Notebook on a minibinder for glucose 1-dehydrogenase 4

The target is glucose 1-dehydrogenase 4 from Caulobacteraceae, an enzyme of a family that oxidises glucose; the stretch used here may be one domain of it. Structures and outcomes alike are computed, not measured: each verdict on binding is a prediction drawn from a modelled interface.

Target sequence: MKKAIVTGGSGLIGSGLCQALSDRGWEVASFDLKPGEGAARHIDCDVGDEQSVARAFQTLGWSALDLLVNNGGVADPVNGLLVDLSLADWRKVVDSHLTGAFLMCRSAIPLLRDGGSIVNMASTRAFMSEPETEA

Starting binder sequence: MFPGGLSLIAYQKPENGEFNPDSTLDIALEFRDKMEKKFEESGHLTVEDLVELIVEFIEKLFEQAEKERQ

Structure prediction before any mutation:
């Protein structure tokens, strides 16, 4: 059985990935601050925090891995117009995503089987995820 | 001329220490092309569209790894 970790697996895209991989016979763990619904095993993890990542891999207890999907380092997209976004808010989103991907890769590579993959996702849509849901 | 979108970067661990980036690059470019086509056709991408394309991308990565093992 192939084993996958999806970061941000309780989010919009992440939950879909977890479900689709589970439907295809993968054993899936979601590394997220929020629990999800579905077949993925939830592992509580702040991917931007080095000790949280280390504890999450220890809790998971897997000695081998076939797939890591770095889907999320930010729990929620920033709502509002781009022109209203502070530089500090922007840096928080970008640094969290990049730091999270780094920490996850560093921990996952020693577990990765031959032929296994790490998939990194990058999206600008984190700032524009829900048009017209705002008051 | 496209609004922001999703990019995928994949690393695939080689079986004998010889990394071949061309195999994962071709698959990533195909994903990008499919995503761009779907966006041009409909003007948007749904969550379901993105999940389907990402899963297809993953499946192709592992199909390629299986071919290299043989």
């Amino acid at each position: 059985m192939k084993k996958a970790i999806v970061t941000g697996g309780s989010g919009l895209i992440g939950s879909g990935l977890c479900q689709a991989l589970s439907d295809r016979g993968w054993e899936v763990a979601s590394f997220d601050l929020k629990p999800g619904e579905g077949a993925a095993r939830h592992i509580d993890c702040d991917v931007g925090d080095e000790q949280s990542v280390a504890r999450a891999f220890q809790t998971l207890g897997w000695s081998a891995l076939d797939l890591l999907v770095n889907n999320g380092g930010v729990a929620d997209p920033v709502n509002g117009l781009l022109v209203d976004l502070s530089l500090a808010d922007w840096r928080k989103v970008v640094d969290s995503h990049l730091t999270g991907a780094f920490l996850m890769c560093r921990s996952a590579i020693p577990l990765l089987r031959d032929g296994g993959s790490i998939v990194n996702m990058a999206s600008t849509r984190a700032f524009m995820s829900e048009p017209e849901t705002e008051a | 001329m496209f609004p922001g979108g999703l990019s995928l970067i994949a690393y695939q661990k080689p079986e004998n220490g010889e990394f071949n980036p061309d195999s994962t690059l071709d698959i990533a470019l195909e994903f990008r092309d499919k995503m761009e086509k779907k966006f041009e056709e409909s003007g948007h991408l749904t969550v379901e569209d993105l999940v389907e394309l990402i899963v297809e991308f993953i499946e192709k990565l592992f199909e390629q790894a299986e071919k290299e093992r043989q």

The starting binder is a small protein of 70 residues that meets the target with two elements. The first is a strand near its N-terminus. Its backbone pairs with a target strand, S7 with the target's A122, I9 with N120 and Y11 with I118, while L6 and L8 rest on the target's M121. Further along, K13 reaches the target's L112 and forms a salt bridge with D114. The second element is the binder's last helix. There V47, L50, V51 and I54 lie against greasy target residues including L12, I13 and L17, E59 forms a salt bridge with the target's R24, and F62 fills a site lined by K2, W26, D66, L67, G116 and S117. This design is the first parent sequence, and each trial is compared with whichever parent sequence stands at the time.

Trial 1 makes S7L and L8R. Carrying both, the binder is predicted to attach to the target less firmly, so the parent sequence stays. In the parent, S7 pairs through its backbone with the target's A122 and L8 sits on M121. In the variant, L7 lies against V119 and M121, and the pairing slips along the strand: L6 now meets A122, R8 meets N120 and A10 meets I118. A likely cost is the charged arginine taking the place of a greasy leucine, though the two mutations are not separated.

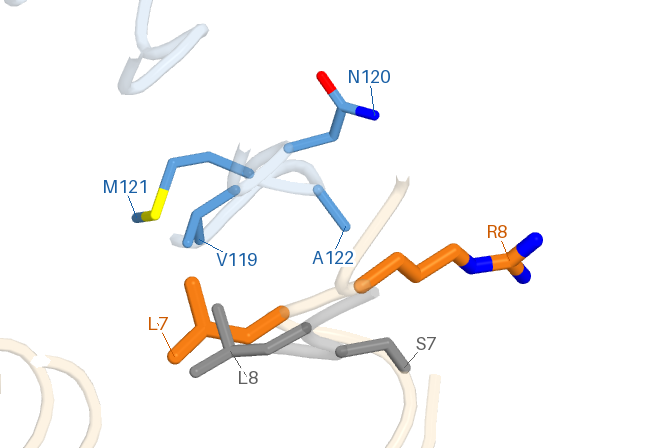
Close-up of S7L and L8R, with the old side chains gray, the new ones orange and target residues V119, N120, M121 and A122 blue. Each close-up shows one of several predicted models, with close polar atoms joined by dashes; the discussion ignores those that don't recur across predictions.

Trial 2 makes A10I, Y11I and F39Q. Together these mutations are predicted to compromise affinity for the target, and the parent sequence is kept. A10 only grazes the target's I118 and V119, while I10 settles on V119. Y11 lies against L112 and I118; I11 loses both side-chain contacts but keeps its backbone pairing with I118. F39, on the binder's first helix, has no lasting contact with the target before or after. Elsewhere, F57 lets go of V119. Losing the aromatic ring at position 11 may matter, but the trial does not isolate it.

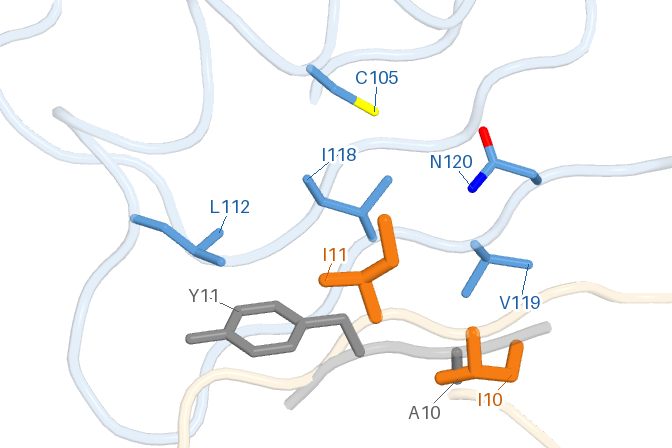
Close-up of A10I and Y11I beside target residues C105, L112, I118, V119 and N120.

Trial 3 makes L6F, K13E and F62I. The interaction made by this variant is predicted to lose strength against the parent sequence, which remains in place. F6 still rests on the target's M121. K13 gives up its salt bridge with D114 and its contacts with L112, and E13 keeps only a backbone pairing with G116. I62 touches W26 alone, where F62 also reaches K2, D66, L67, G116 and S117. The binder's E66 does gain a salt bridge with K2. Reversing the charge at position 13 puts an acid near the acidic D114, a plausible part of the loss.

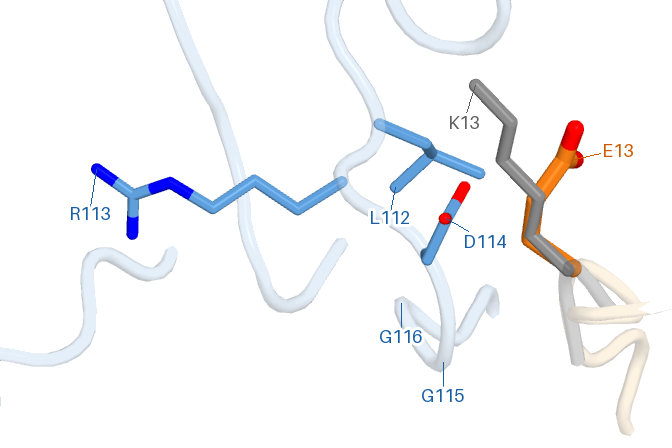
Close-up of K13E beside target residues L112, R113, D114, G115 and G116.

Trial 4 makes G4Y and V47L. If both were made, binding to the target would probably be untouched, and the parent sequence stays. G4, in the loop before the strand, skims the target's R125, and Y4 finds no lasting contact. On the last helix, V47 sits on L12 and I13, and L47 does the same. One greasy side chain replaces another there, which fits the even result.

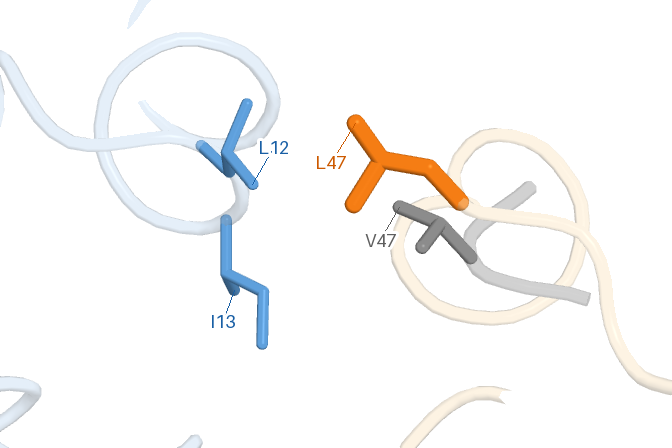
Close-up of V47L beside target residues L12 and I13.

Trial 5 makes F39M and E59D. Carrying them, the binder is predicted to attach to the target with equal firmness, and the parent sequence is unchanged. Position 39 is away from the target with either side chain. E59 holds the target's R24 in a salt bridge, and the shorter D59 holds it too. The negative charge is probably what counts at this position.

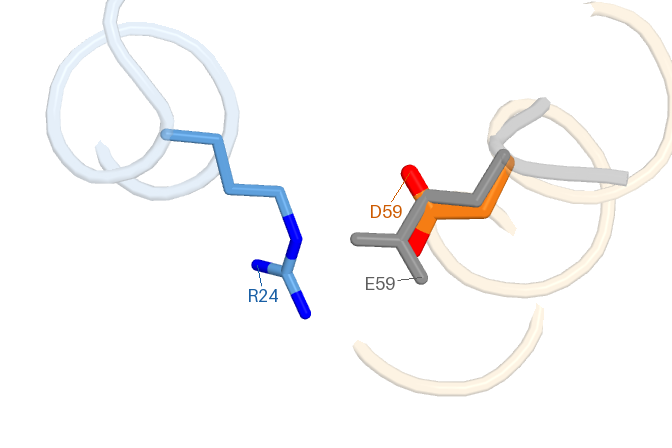
Close-up of E59D beside target residue R24.

Trial 6 makes I9V and Y11F. This pair is predicted to spare affinity for the target, and the parent sequence is retained. V9 keeps the backbone pairing of I9 with the target's N120. F11 keeps the pairing with I118 but drops the side-chain contacts that Y11 makes with L112 and I118. Since F11 retains the ring and lacks only the hydroxyl, that hydroxyl seems dispensable in the model.

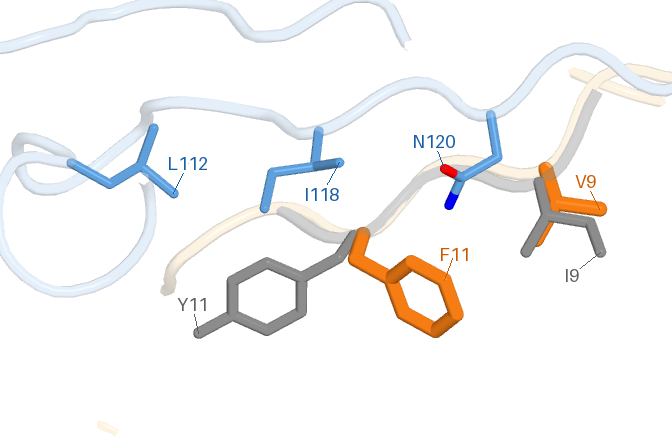
Close-up of I9V and Y11F beside target residues L112, I118 and N120.

Trial 7 makes I9D, E15N and V55D. The interaction made by this variant is predicted to lose a great deal of strength against the parent sequence, which stays. In the parent, I9 pairs with the target's N120, E15 lies against D114 and V55 lies against R24. The model gives no trustworthy placement for the variant, so its contacts cannot be compared. Two greasy side chains become acids at once, a likely burden for a largely greasy interface, but which mutation does the damage is unknown.

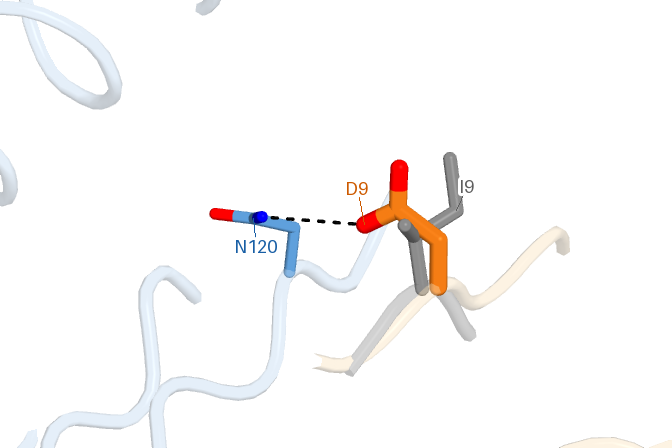
Close-up of I9D beside target residue N120.

Trial 8 makes A10V and F62E. If they were made, binding to the target would probably be untouched, and the parent sequence holds. V10 brushes I118 and V119 just as A10 does. At position 62 the chemistry changes completely: F62 covers K2, W26, D66, L67, G116 and S117, while E62 keeps only K2 and W26 but adds a salt bridge with K2. The attraction between opposite charges may offset the lost greasy contact. The binder's R69 also comes close to K2, an unhelpful meeting of like charges.

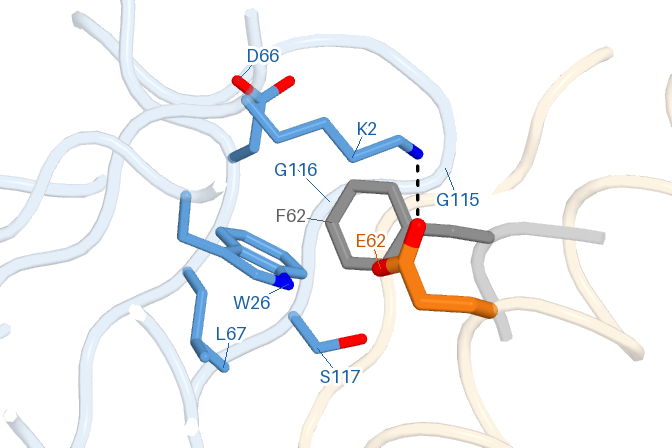
Close-up of F62E beside target residues K2, W26, D66, L67, G115, G116 and S117.

Trial 9 makes Y11D, K13R and V51A. Carrying all three, the binder is predicted to attach to the target less firmly, and the parent sequence stays. D11 keeps the backbone pairing with I118 but loses the side-chain contacts of Y11. R13 bonds to the backbone of the target's I109 and L112, yet lacks the salt bridge that K13 has with D114. A51 touches only G16, where V51 also covers I13 and L17. The smaller greasy surface at position 51 may contribute, though all three mutations remain suspects.

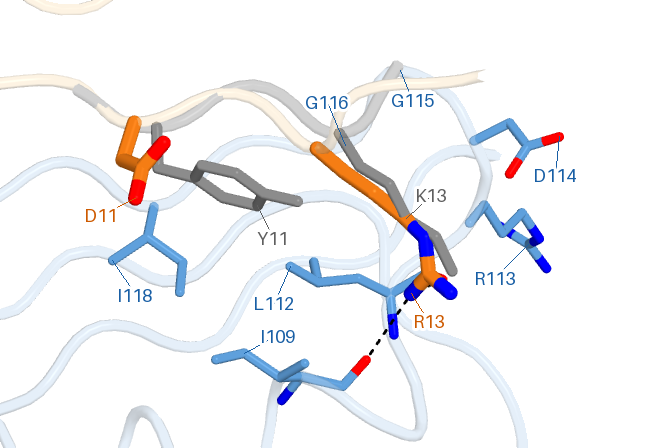
Close-up of Y11D and K13R beside target residues I109, L112, R113, D114, G115, G116 and I118.

Trial 10 makes G5P and V47A. Together they are predicted to spare affinity for the target, and the parent sequence is kept. G5 merely skims the target's loop from A122 to R125, whereas the backbone of P5 bonds to S123 and T124. A47 keeps L12 but loses I13, which V47 also touches. The new bonds may balance the smaller side chain, or neither change may matter much.

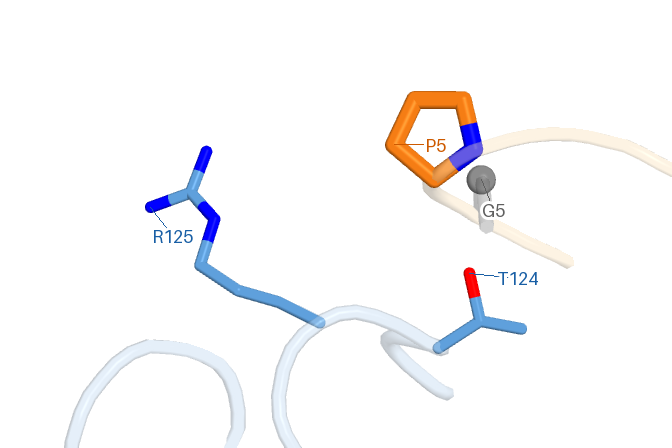
Close-up of G5P beside target residues T124 and R125.

Trial 11 makes P14H and V55M. The interaction made by this variant is predicted to gain strength over the parent sequence, so both mutations are carried forward. H14 grazes the target's D114 much as P14 does. V55 touches only R24, but M55 spreads over L17, A20, L21 and R24. There are losses too, as Y11 releases L112 and I118 and K13 gives up its salt bridge with D114. F19 gains contact with L112, and R69 bonds to the backbone of D114. The wider greasy contact of M55 is the likeliest help, though P14H is not ruled out.

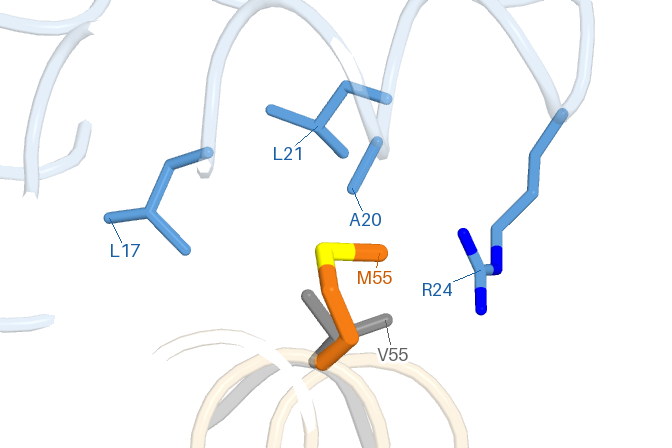
Close-up of V55M beside target residues L17, A20, L21 and R24.

Trial 12 starts from that new parent sequence and makes L6I, S7N and Q12M. If these were made, binding to the target would probably be improved, and all three join the parent sequence. I6 rests on the target's M121 as L6 does, and N7 keeps the backbone pairing of S7 with A122. Q12 has a hydrogen bond to S117, which M12 gives up for a light touch on G115, G116 and S117. The contacts do not explain the gain, and no one mutation can claim it.

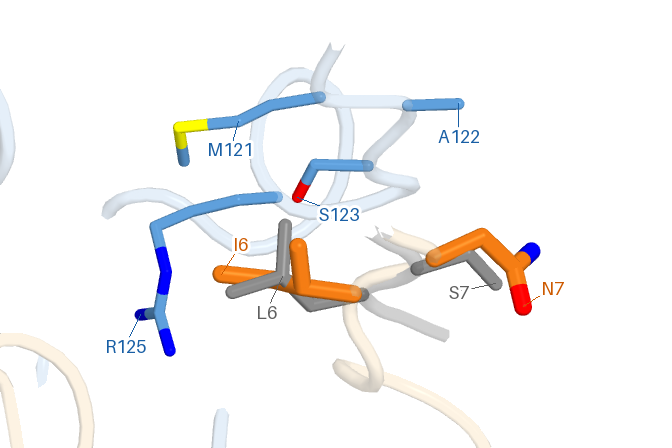
Close-up of L6I and S7N beside target residues M121, A122, S123 and R125.

Trial 13 makes L50E and L61F. Carrying them, the binder is predicted to attach to the target far less firmly, and the parent sequence stays. L50 sits against the target's I13. E50 stays near I13 and even forms a salt bridge with R125, while F61 brushes S117 but no longer V119. The probable trouble is a charge placed against a greasy residue, which the new salt bridge does not repay, although L61F may share the blame.

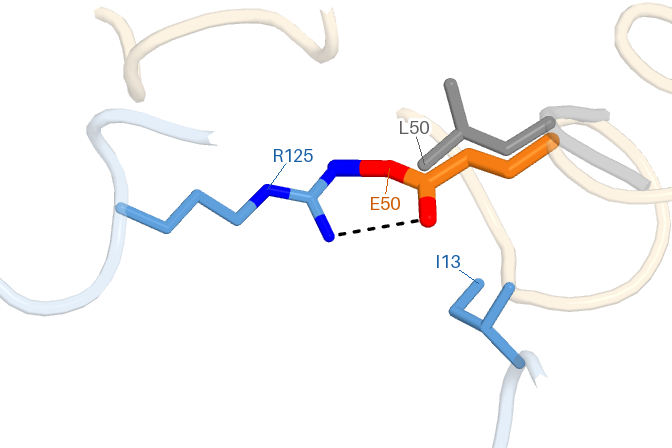
Close-up of L50E beside target residues I13 and R125.

Trial 14 makes G4P, S42Q and V47A. This set is predicted to spare affinity for the target, and the parent sequence is unchanged. G4 has a faint touch on T124 that P4 loses. Position 42, on the first helix, meets nothing on the target with either residue. A47 again keeps L12 and releases I13, so the contact with I13 from this position looks expendable.

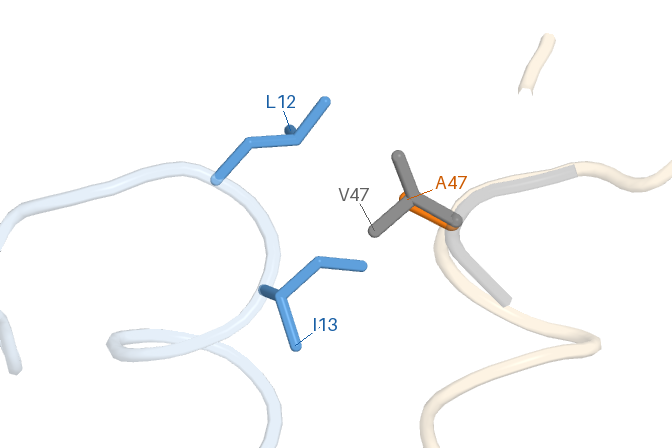
Close-up of V47A beside target residues L12 and I13.

Trial 15 makes I9V, H44M and F62L. The interaction made by this variant is predicted to lose strength against the parent sequence, which stays. V9 keeps the pairing with N120, and position 44 has no lasting contact in either form. F62 covers K2, W26, D66, L67 and G116, but L62 holds only W26. The binder's E15 also draws close to the target's D114, and this approach of two acids may add to the cost. The mutations are not separated.

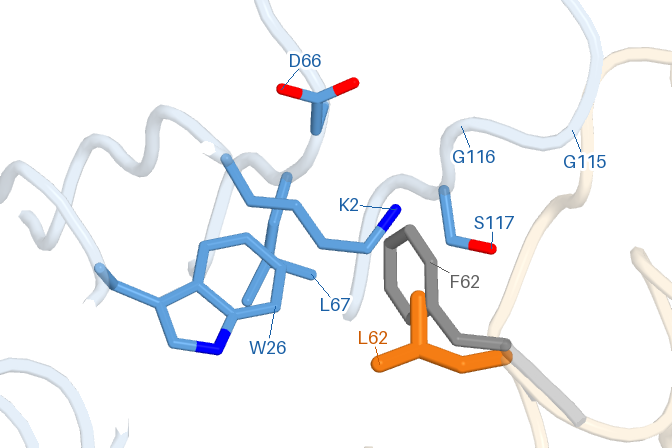
Close-up of F62L beside target residues K2, W26, D66, L67, G115, G116 and S117.

Trial 16 makes G4P and F19I. If both were made, binding to the target would probably be improved, and they enter the parent sequence. P4 loses the faint touch of G4 on T124. F19, on the binder's second strand, lies against I109 and L112, while I19 keeps I109 alone. E15 moves off D114. Contacts become fewer, so they do not account for the gain.

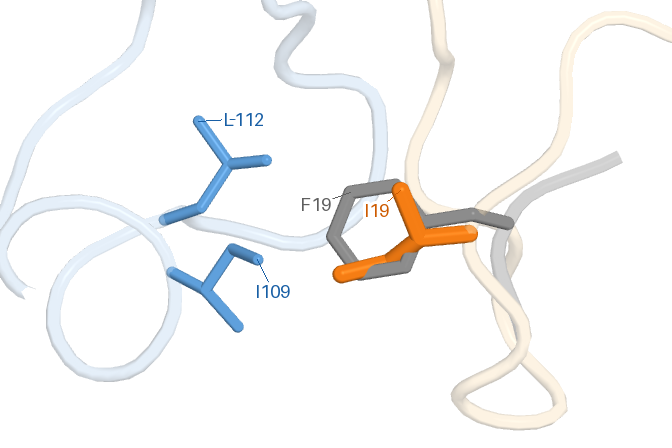
Close-up of F19I beside target residues I109 and L112.

Trial 17 makes M1F and F62L. Carrying these, the binder is predicted to attach to the target with equal firmness, and the parent sequence stays. M1 brushes the target's T133, and F1 has no lasting contact. This time L62 keeps both K2 and W26 while losing D66, L67 and G116. The backbone of G5 gains a bond to T124 and M12 settles on G115, which may make up the difference.

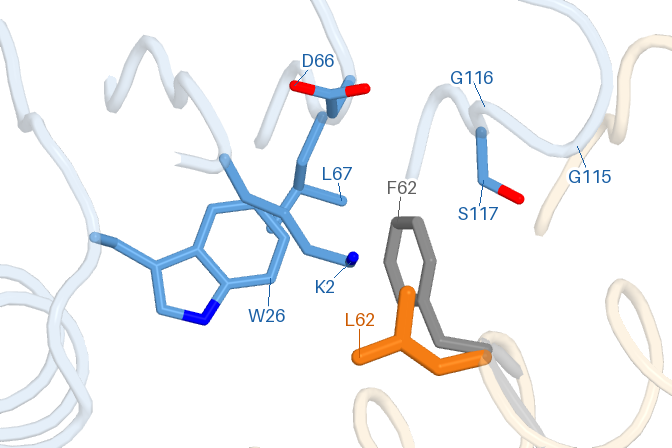
Close-up of F62L in the setting of trial 17, beside target residues K2, W26, D66, L67, G115, G116 and S117.

Trial 18 makes A10E and V51N. Together they are predicted to compromise affinity for the target severely, and the parent sequence is kept. E10 still only grazes I118 and V119. V51 covers G16 and L17, but N51 holds G16 alone. A charge and a polar side chain replace two greasy ones, which probably suits this surface poorly, though the share of each is unknown.

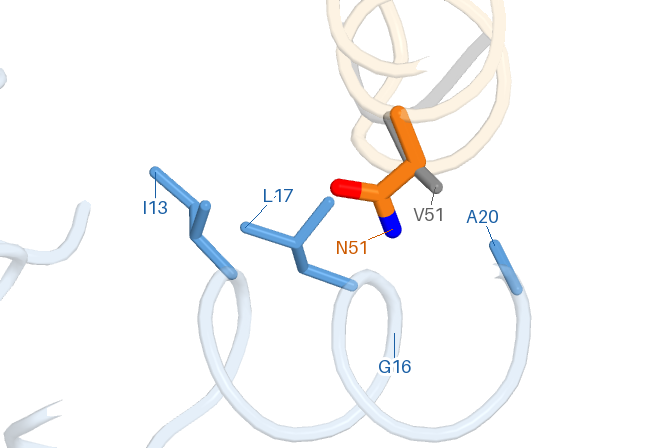
Close-up of V51N beside target residues I13, G16, L17 and A20.

The best design overall is therefore the parent sequence left by trial 16. It carries G4P, L6I, S7N, Q12M, P14H, F19I and V55M, and its predicted binding is far better than that of the starting design.

Final binder sequence: MFPPGINLIAYMKHENGEINPDSTLDIALEFRDKMEKKFEESGHLTVEDLVELIMEFIEKLFEQAEKERQ

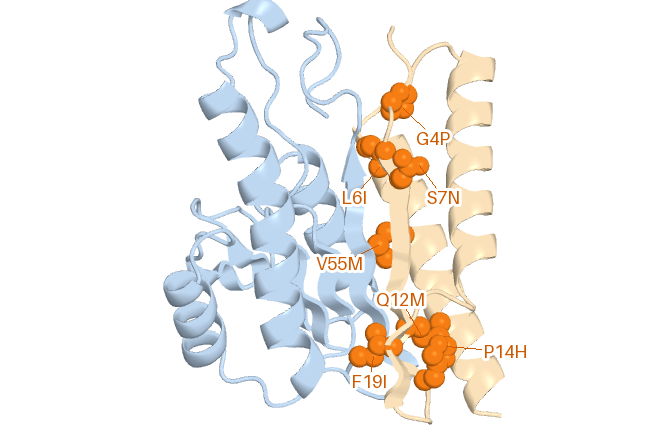
The whole final complex, with the target pale blue, the binder pale orange and the side chains that differ from the start shown as orange spheres.

What the predictions favor for this target is a strand that pairs along I118, N120 and A122, backed by a greasy helix. On the strand, position 6 does well as isoleucine and position 7 as asparagine, each within a winning set. Position 9 accepts isoleucine or valine, position 10 is best left small or modestly greasy, and position 11 appears to want an aromatic ring, with or without the hydroxyl. K13 is worth keeping beside the target's acidic D114, since both glutamate and arginine there appear only in weaker sets. On the helix, position 50 should stay greasy against I13, and valine at 51 is the safe choice over alanine or asparagine. Methionine at 55 reaches across L17, A20, L21 and R24, and position 59 needs an acid for R24. Position 47 is forgiving, taking valine, leucine or alanine. Position 62 gives a mixed picture: phenylalanine makes the broadest contact, yet glutamate and leucine each hold even in one set. The clearest thing to avoid is an acid or polar group set against the greasy patches, as the heaviest predicted losses all include one. Most of these lessons come from mutations made together, so they are best tested one at a time.